# A nanobody against ribonuclease VapC9, mutation by mutation

The target is VapC9, a ribonuclease of the VapC toxin family. The nanobody meets it at a site made of a loop near the N terminus, neighbouring strands and the end of a helix.

Target sequence: MAFNRIWGDKIHKTVILDSNAILMFFEFSIDWEKELSRLLGGYHLVVPTAVIQELRILATRNKGQKKAAAALKLIGKYDTISQEANTADEALMKIAEKTQGIVVTNDIELRDRLKNRGFPVIFLRGKKKLVLDE

Starting nanobody: QVQLQESGGGLVQPGGSLRLSCAASGSVSSIIFMGWYRQPPGKQREWVATITSGGRLAYADSVKGRFAISRDNAKNTVYLQMNDLKPEDTAVYYCNAHARGSESWGQGTQVTVSS

All structures and mutational effects here are computed rather than measured. Numbering runs sequentially along each chain, not by an antibody scheme.

Initially, CDR1 and nearby framework residues cover the target's Asn4 to Trp7, while CDR2 and more framework face its Glu97 to Gln100. CDR3 reaches the target's His12, His44 and Asp79. Each round mutates the best nanobody so far, the parent sequence, and is compared with it.

## Round 1: I31V and G54W

Ile31 in CDR1 packs against the target's Trp7, and Gly54 in CDR2 grazes its Ile11. Predicted binding after these mutations is greatly reduced. The pose changes: Val31 has no steady contact, while Trp54 lies on the target's His12, Thr14, His44 and Val46, hydrogen bonding to Thr14. The bulky indole may force this rearrangement, though the shorter Val31 could contribute.

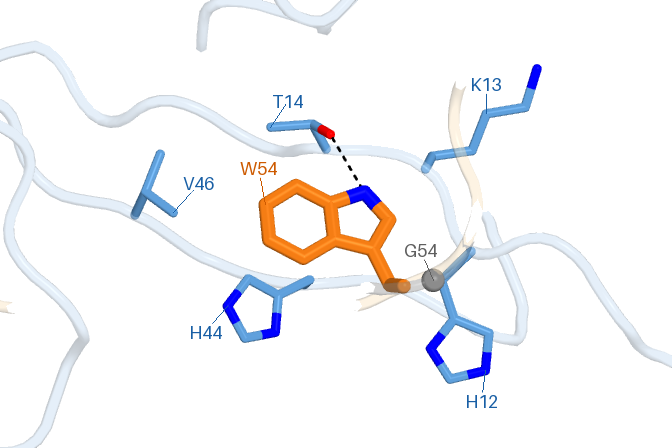
G54W near target His12, Thr14, His44 and Val46, with the old binder laid onto the new pose (old side chain gray, new orange, target residues blue). Dashes in these pictures mark polar contacts in a single prediction; the description keeps to bonds found in a majority of the models.

## Round 2: F33Y

Phe33 in CDR1 rests on the target's Thr99. The computed effect of F33Y on binding is negative. Tyrosine keeps the contact, so the cost may come from burying a polar hydroxyl without a partner.

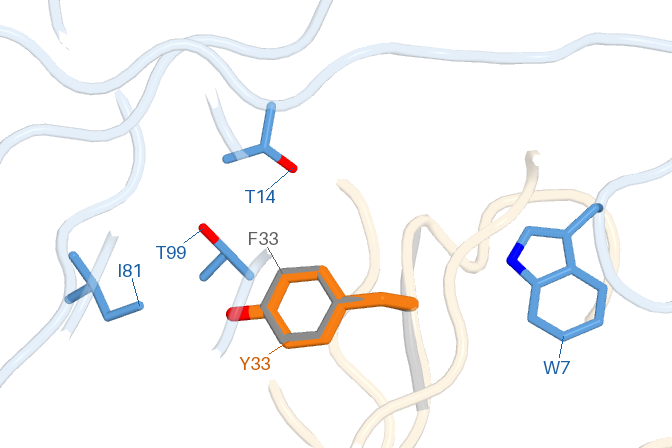
F33Y with target Trp7, Ile81 and Thr99.

## Round 3: T50I and T52G

In CDR2, Thr50 packs on the target's Lys98 and hydrogen bonds to its backbone, while Thr52 contacts target Gln100. The double variant is predicted to bind far less strongly, and it cannot be placed reliably on the target. Isoleucine lacks the bonding hydroxyl and glycine has no side chain to pack; either could be responsible.

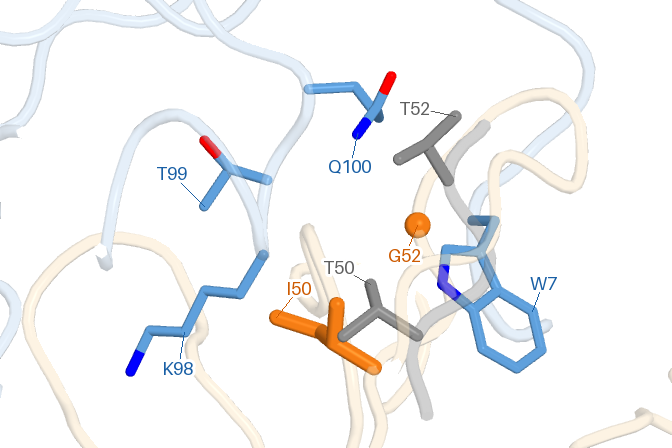
T50I and T52G with target Lys98, Thr99 and Gln100.

## Round 4: G54V and R56Q

Gly54 skims the target's Ile11; Arg56, also in CDR2, lies on target Gln100, close to the like charge of Lys13. Modelled binding is essentially unchanged. Val54 packs on Ile11, Gln56 keeps Gln100 without the repulsion, and binder Gly26 gains a backbone hydrogen bond to target Asn4. Binder Ile51 loses target Trp7, however, so gains and losses may cancel.

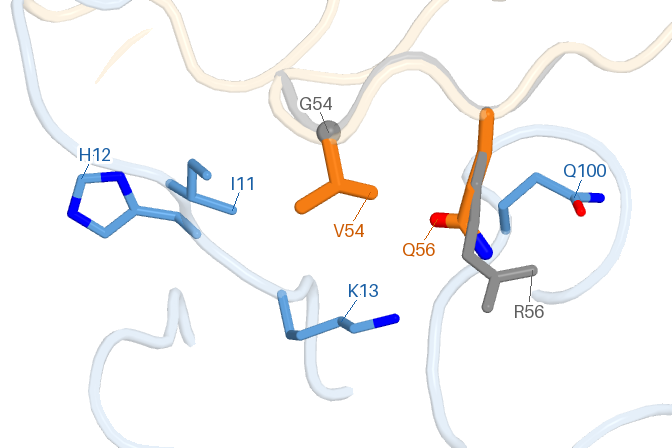
G54V and R56Q with target Ile11, Lys13 and Gln100.

## Round 5: R56K

Arg56, between the target's Gln100 and Lys13, now changes alone. The predicted effect on binding is positive, and R56K enters the parent sequence. Lysine still packs on Gln100, but its charge no longer sits close to Lys13. Less repulsion is a plausible reason, although glutamine also removed it and gave no net gain alongside G54V.

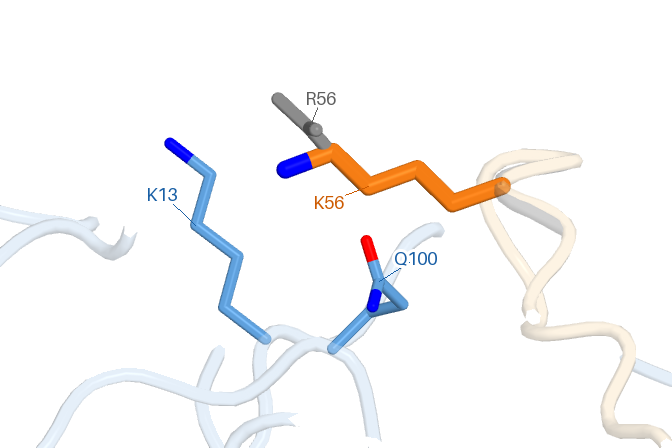
R56K with target Lys13 and Gln100.

## Round 6: L57Q

Leu57 in CDR2 only brushes the target's Gln100. The L57Q variant is expected to bind about as strongly and is not kept. Glutamine is equally peripheral, which probably explains the tolerance. Elsewhere, binder Ile31 gains a backbone hydrogen bond to target Trp7, while binder Ile32 loses target His12.

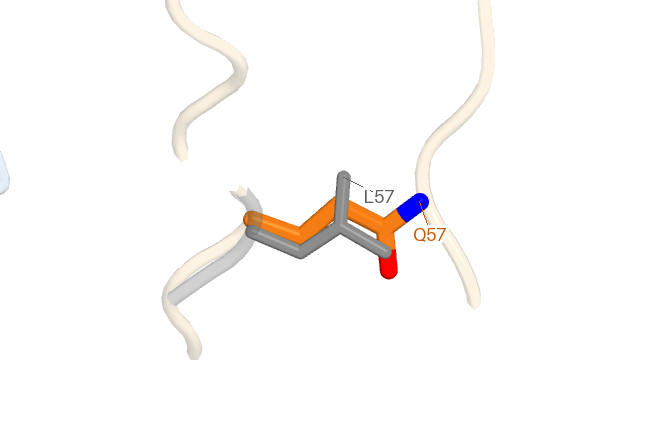
L57Q, with no target residue near enough to draw.

## Round 7: F33Q

Phe33, against the target's Thr99, becomes glutamine. Predicted binding falls sharply. Gln33 still reaches Thr99, but the binder's framework Tyr37 loses its hydrogen bond to target Lys98. As with tyrosine, added polarity seems unwelcome, and losing the ring may also unsettle neighbouring contacts.

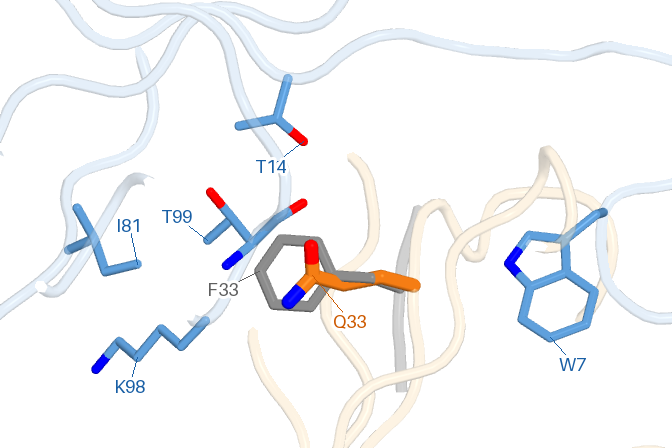
F33Q with target Ile81, Lys98 and Thr99.

## Round 8: V28L and S29G

In CDR1, Val28 packs along the target's Asn4, Arg5 and Ile6, and Ser29 lightly touches the same loop. The computed effect on binding is neutral, so the parent sequence stands. Leu28 retains only Ile6, while Gly29 pairs backbone to backbone with Arg5 and Ile6, as does binder Ile31 with Ile6. Main-chain hydrogen bonds apparently offset the lost packing.

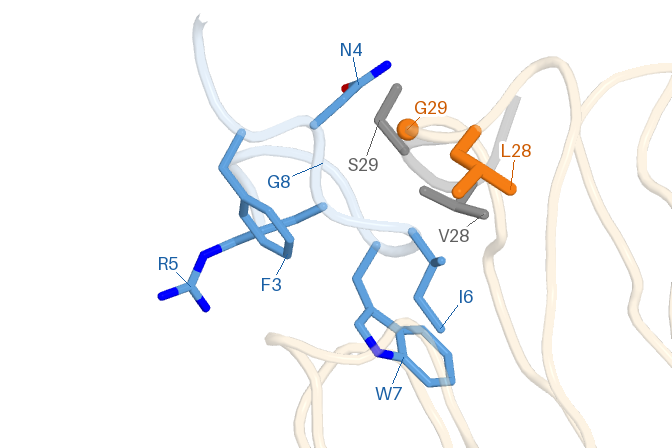
V28L and S29G with the target loop from Phe3 to Gly8.

## Round 9: H98L

His98 in CDR3 makes only glancing contact with the target's Thr80. The H98L variant is predicted to bind much less strongly. Leucine just grazes target His44 and Val46, and binder Arg100 loses its hydrogen bond to target His12. The histidine may help shape CDR3, a role its own slight contact would not reveal.

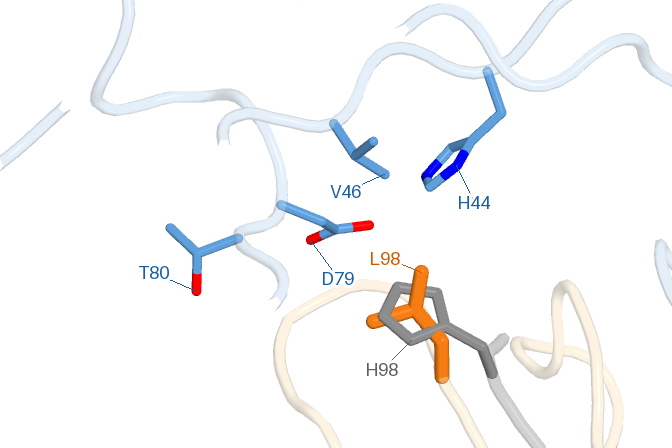
H98L with target His44, Val46, Asp79 and Thr80.

## Round 10: V28Q and I32F

Val28 lies along the target's Asn4 to Ile6, and Ile32 in CDR1 packs on its His12 and His44. Modelled binding improves, and both mutations join the parent sequence. Gln28 has no steady contact, while Phe32 keeps both histidines, which a flat ring may suit better.

Binder Ile31 gains a backbone hydrogen bond with target Ile6, and binder Phe33 reaches target Ile81. In exchange, the binder's Met34, Thr52 and Ser53 give up interactions with target Ile6, Gln100 and His12, respectively. Neither mutation can take sole credit.

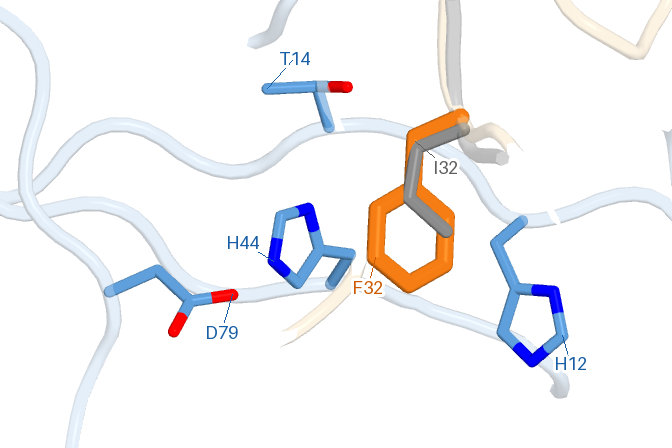
I32F with target His12, His44 and Asp79.

## Round 11: F32H

Phe32 sits against the target's His12 and His44. The predicted effect of F32H on binding is negative. Histidine touches the same pair, so the contacts alone do not explain the loss; its smaller, more polar ring presumably offers less hydrophobic packing.

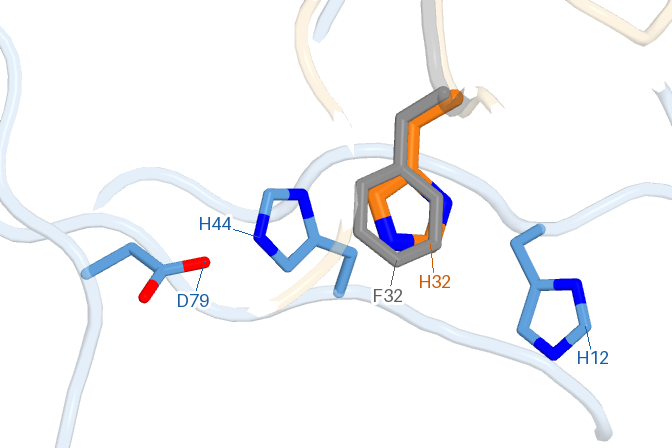
F32H with target His12 and His44.

## Round 12: A58K and G101R

Ala58 in CDR2 packs on the target's Gln100, and the backbone of Gly101 in CDR3 hydrogen bonds to target Asp79. This variant is expected to bind far less strongly. Both contacts survive, with Lys58 adding target Glu97 and Arg101 bonding to the backbone of target Lys77. However, binder Ala24 loses target Ile6, and binder Lys56 now approaches target Lys13. The long side chains may shift the binder unfavorably.

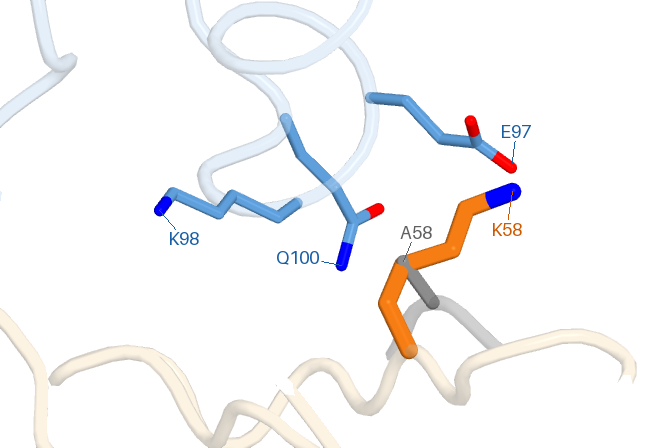
A58K with target Glu97, Lys98 and Gln100.

## Round 13: Q28V and F33Y

Gln28 has no consistent partner, whereas Phe33 packs on the target's Ile81 and Thr99. Predicted binding is reduced. Val28 touches target Arg5, but Tyr33 loses Ile81, and the binder's Ala24 and Ile31 leave target Ile6, despite some new contacts elsewhere. Tyrosine is the likelier cause, given its effect alone in round 2.

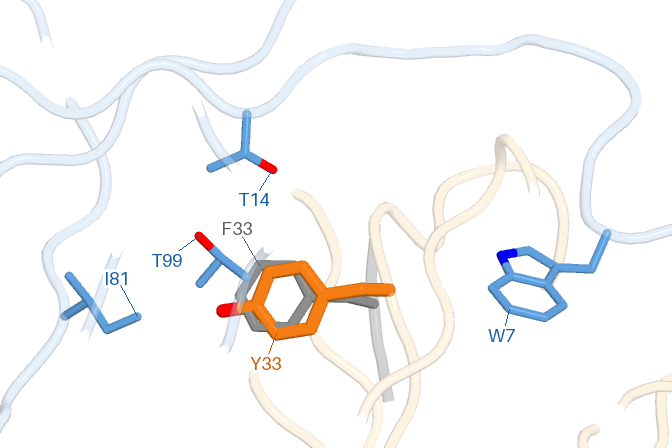
F33Y with target Ile81 and Thr99.

## Round 14: A58S and S102G

Ala58 rests on the target's Gln100; Ser102 in CDR3 makes no lasting contact. The computed effect on binding is negative. Ser58 adds a hydrogen bond to the backbone of target Lys98, binder Leu57 adds one to Gln100, and Gly102 brushes target Asp79. Binder Ala24 again loses target Ile6, which may outweigh the new bonds, as might extra flexibility in CDR3.

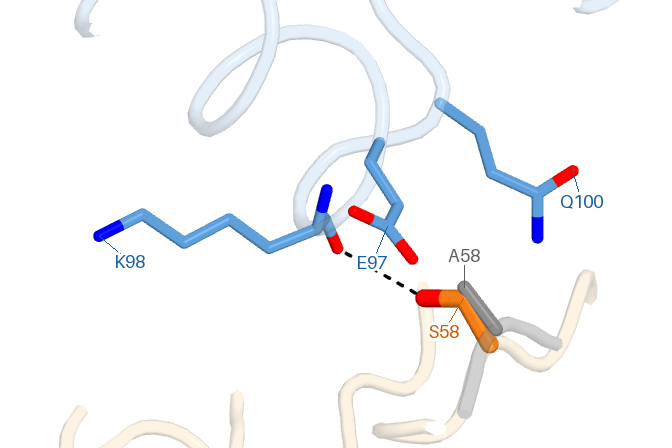
A58S with target Lys98 and Gln100.

## Round 15: F32W and Y59K

Phe32 contacts the target's His12 and His44, and Tyr59 in CDR2 skims its Glu97. The variant is predicted to bind much less strongly. Trp32 hydrogen bonds to His44 and reaches target Val46 but abandons His12, while binder Phe33 loses target Ile81. Lys59 stays marginal. The indole may be too large, though losing Tyr59 could also matter.

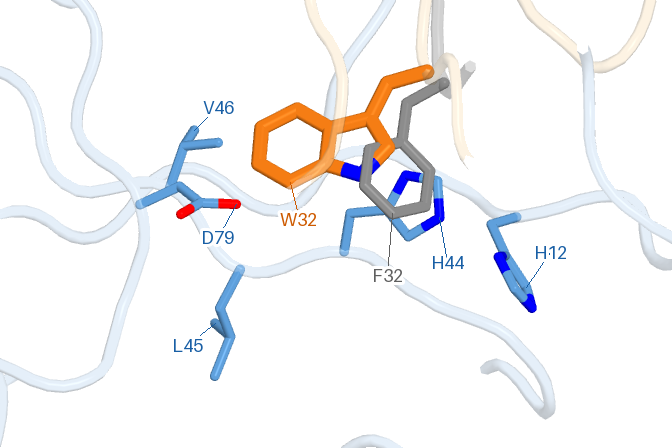
F32W with target His12, His44 and Val46.

## Round 16: A58R

Ala58, beside the target's Gln100, changes alone to arginine. Modelled binding drops steeply. Arg58 hydrogen bonds to the backbone of target Glu97 and packs on Lys98 and Gln100, yet binder Ala24 once more loses target Ile6. That distant loss accompanies lysine and serine too, suggesting that a larger, more polar residue here alters how the nanobody sits.

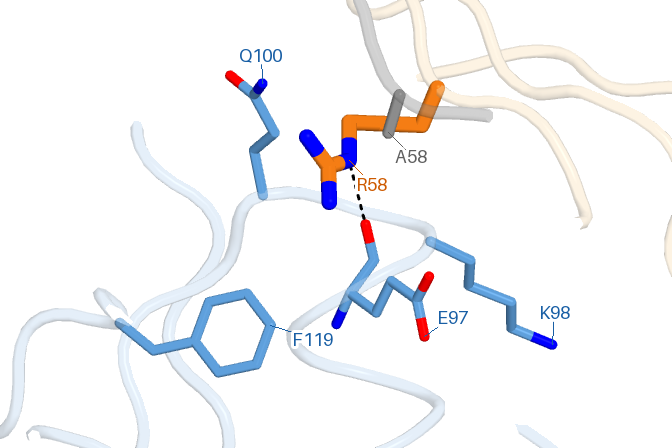
A58R with target Glu97, Lys98 and Gln100.

## Round 17: I31Y and T52M

Ile31 packs on the target's Ile6 and Trp7 and shares a backbone hydrogen bond with Ile6; Thr52 lightly touches target Trp7, Thr99 and Gln100. The predicted effect on binding is negative. Met52 packs on Thr99 and Gln100, but Tyr31 holds no steady contact. The binder's Phe33 and His98 also lose target Ile81, and Thr50 stops packing on target Lys98. Either enlargement could disturb the fit.

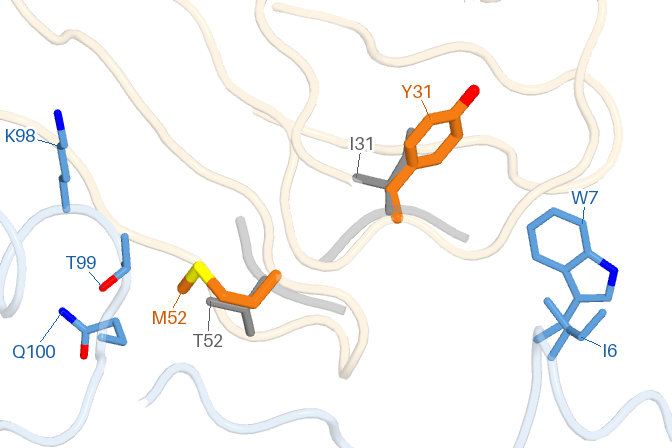
I31Y and T52M with target Ile6, Trp7, Thr99 and Gln100.

## What the target wants from a binder

The best design comes from round 10 and carries V28Q, I32F and R56K. It is predicted to bind better than the starting nanobody, with a confidently modelled interface.

Final nanobody: QVQLQESGGGLVQPGGSLRLSCAASGSQSSIFFMGWYRQPPGKQREWVATITSGGKLAYADSVKGRFAISRDNAKNTVYLQMNDLKPEDTAVYYCNAHARGSESWGQGTQVTVSS

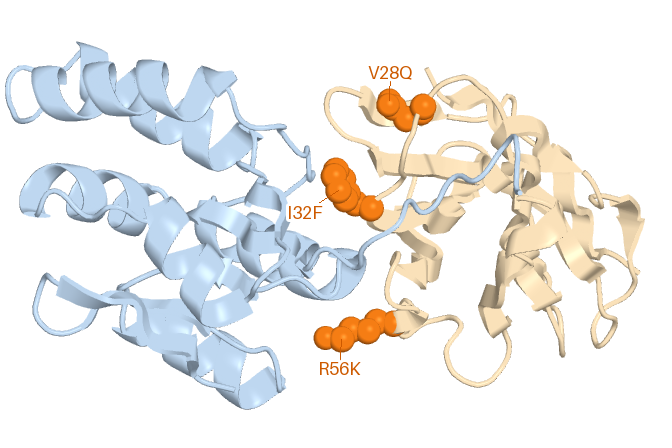
The final complex, target pale blue and binder pale orange, with side chains that differ from the start as orange spheres.

The predictions favor a close wrap around the target's Ile6 and Trp7, supplied by the binder's Ala24, Ile31, Met34, Ile51, Ser53, Arg71, Asn73 and Asn76. At binder position 31 they favor isoleucine, though its replacements were only tested in pairs. They also favor phenylalanine at 32, against target His12 and His44, and at 33, against target Ile81 and Thr99.

Along the target's Glu97 to Gln100, the modelled preference is for the binder's Thr50 with its bonding hydroxyl, a small Ala58, and lysine over arginine at 56, supported by framework Tyr37 and Trp47. In CDR3, His98 is worth retaining: it packs on target Ile81 in the final model, while Gly101 bonds to target Asp79. Binder positions 28, 29 and 57 appear more forgiving.

The predictions argue against more polar side chains at binder positions 32 and 33, long basic ones at 58 and, less certainly, tryptophan at 32 or 54. Extra local hydrogen bonds repeatedly bring no predicted benefit when packing elsewhere is lost.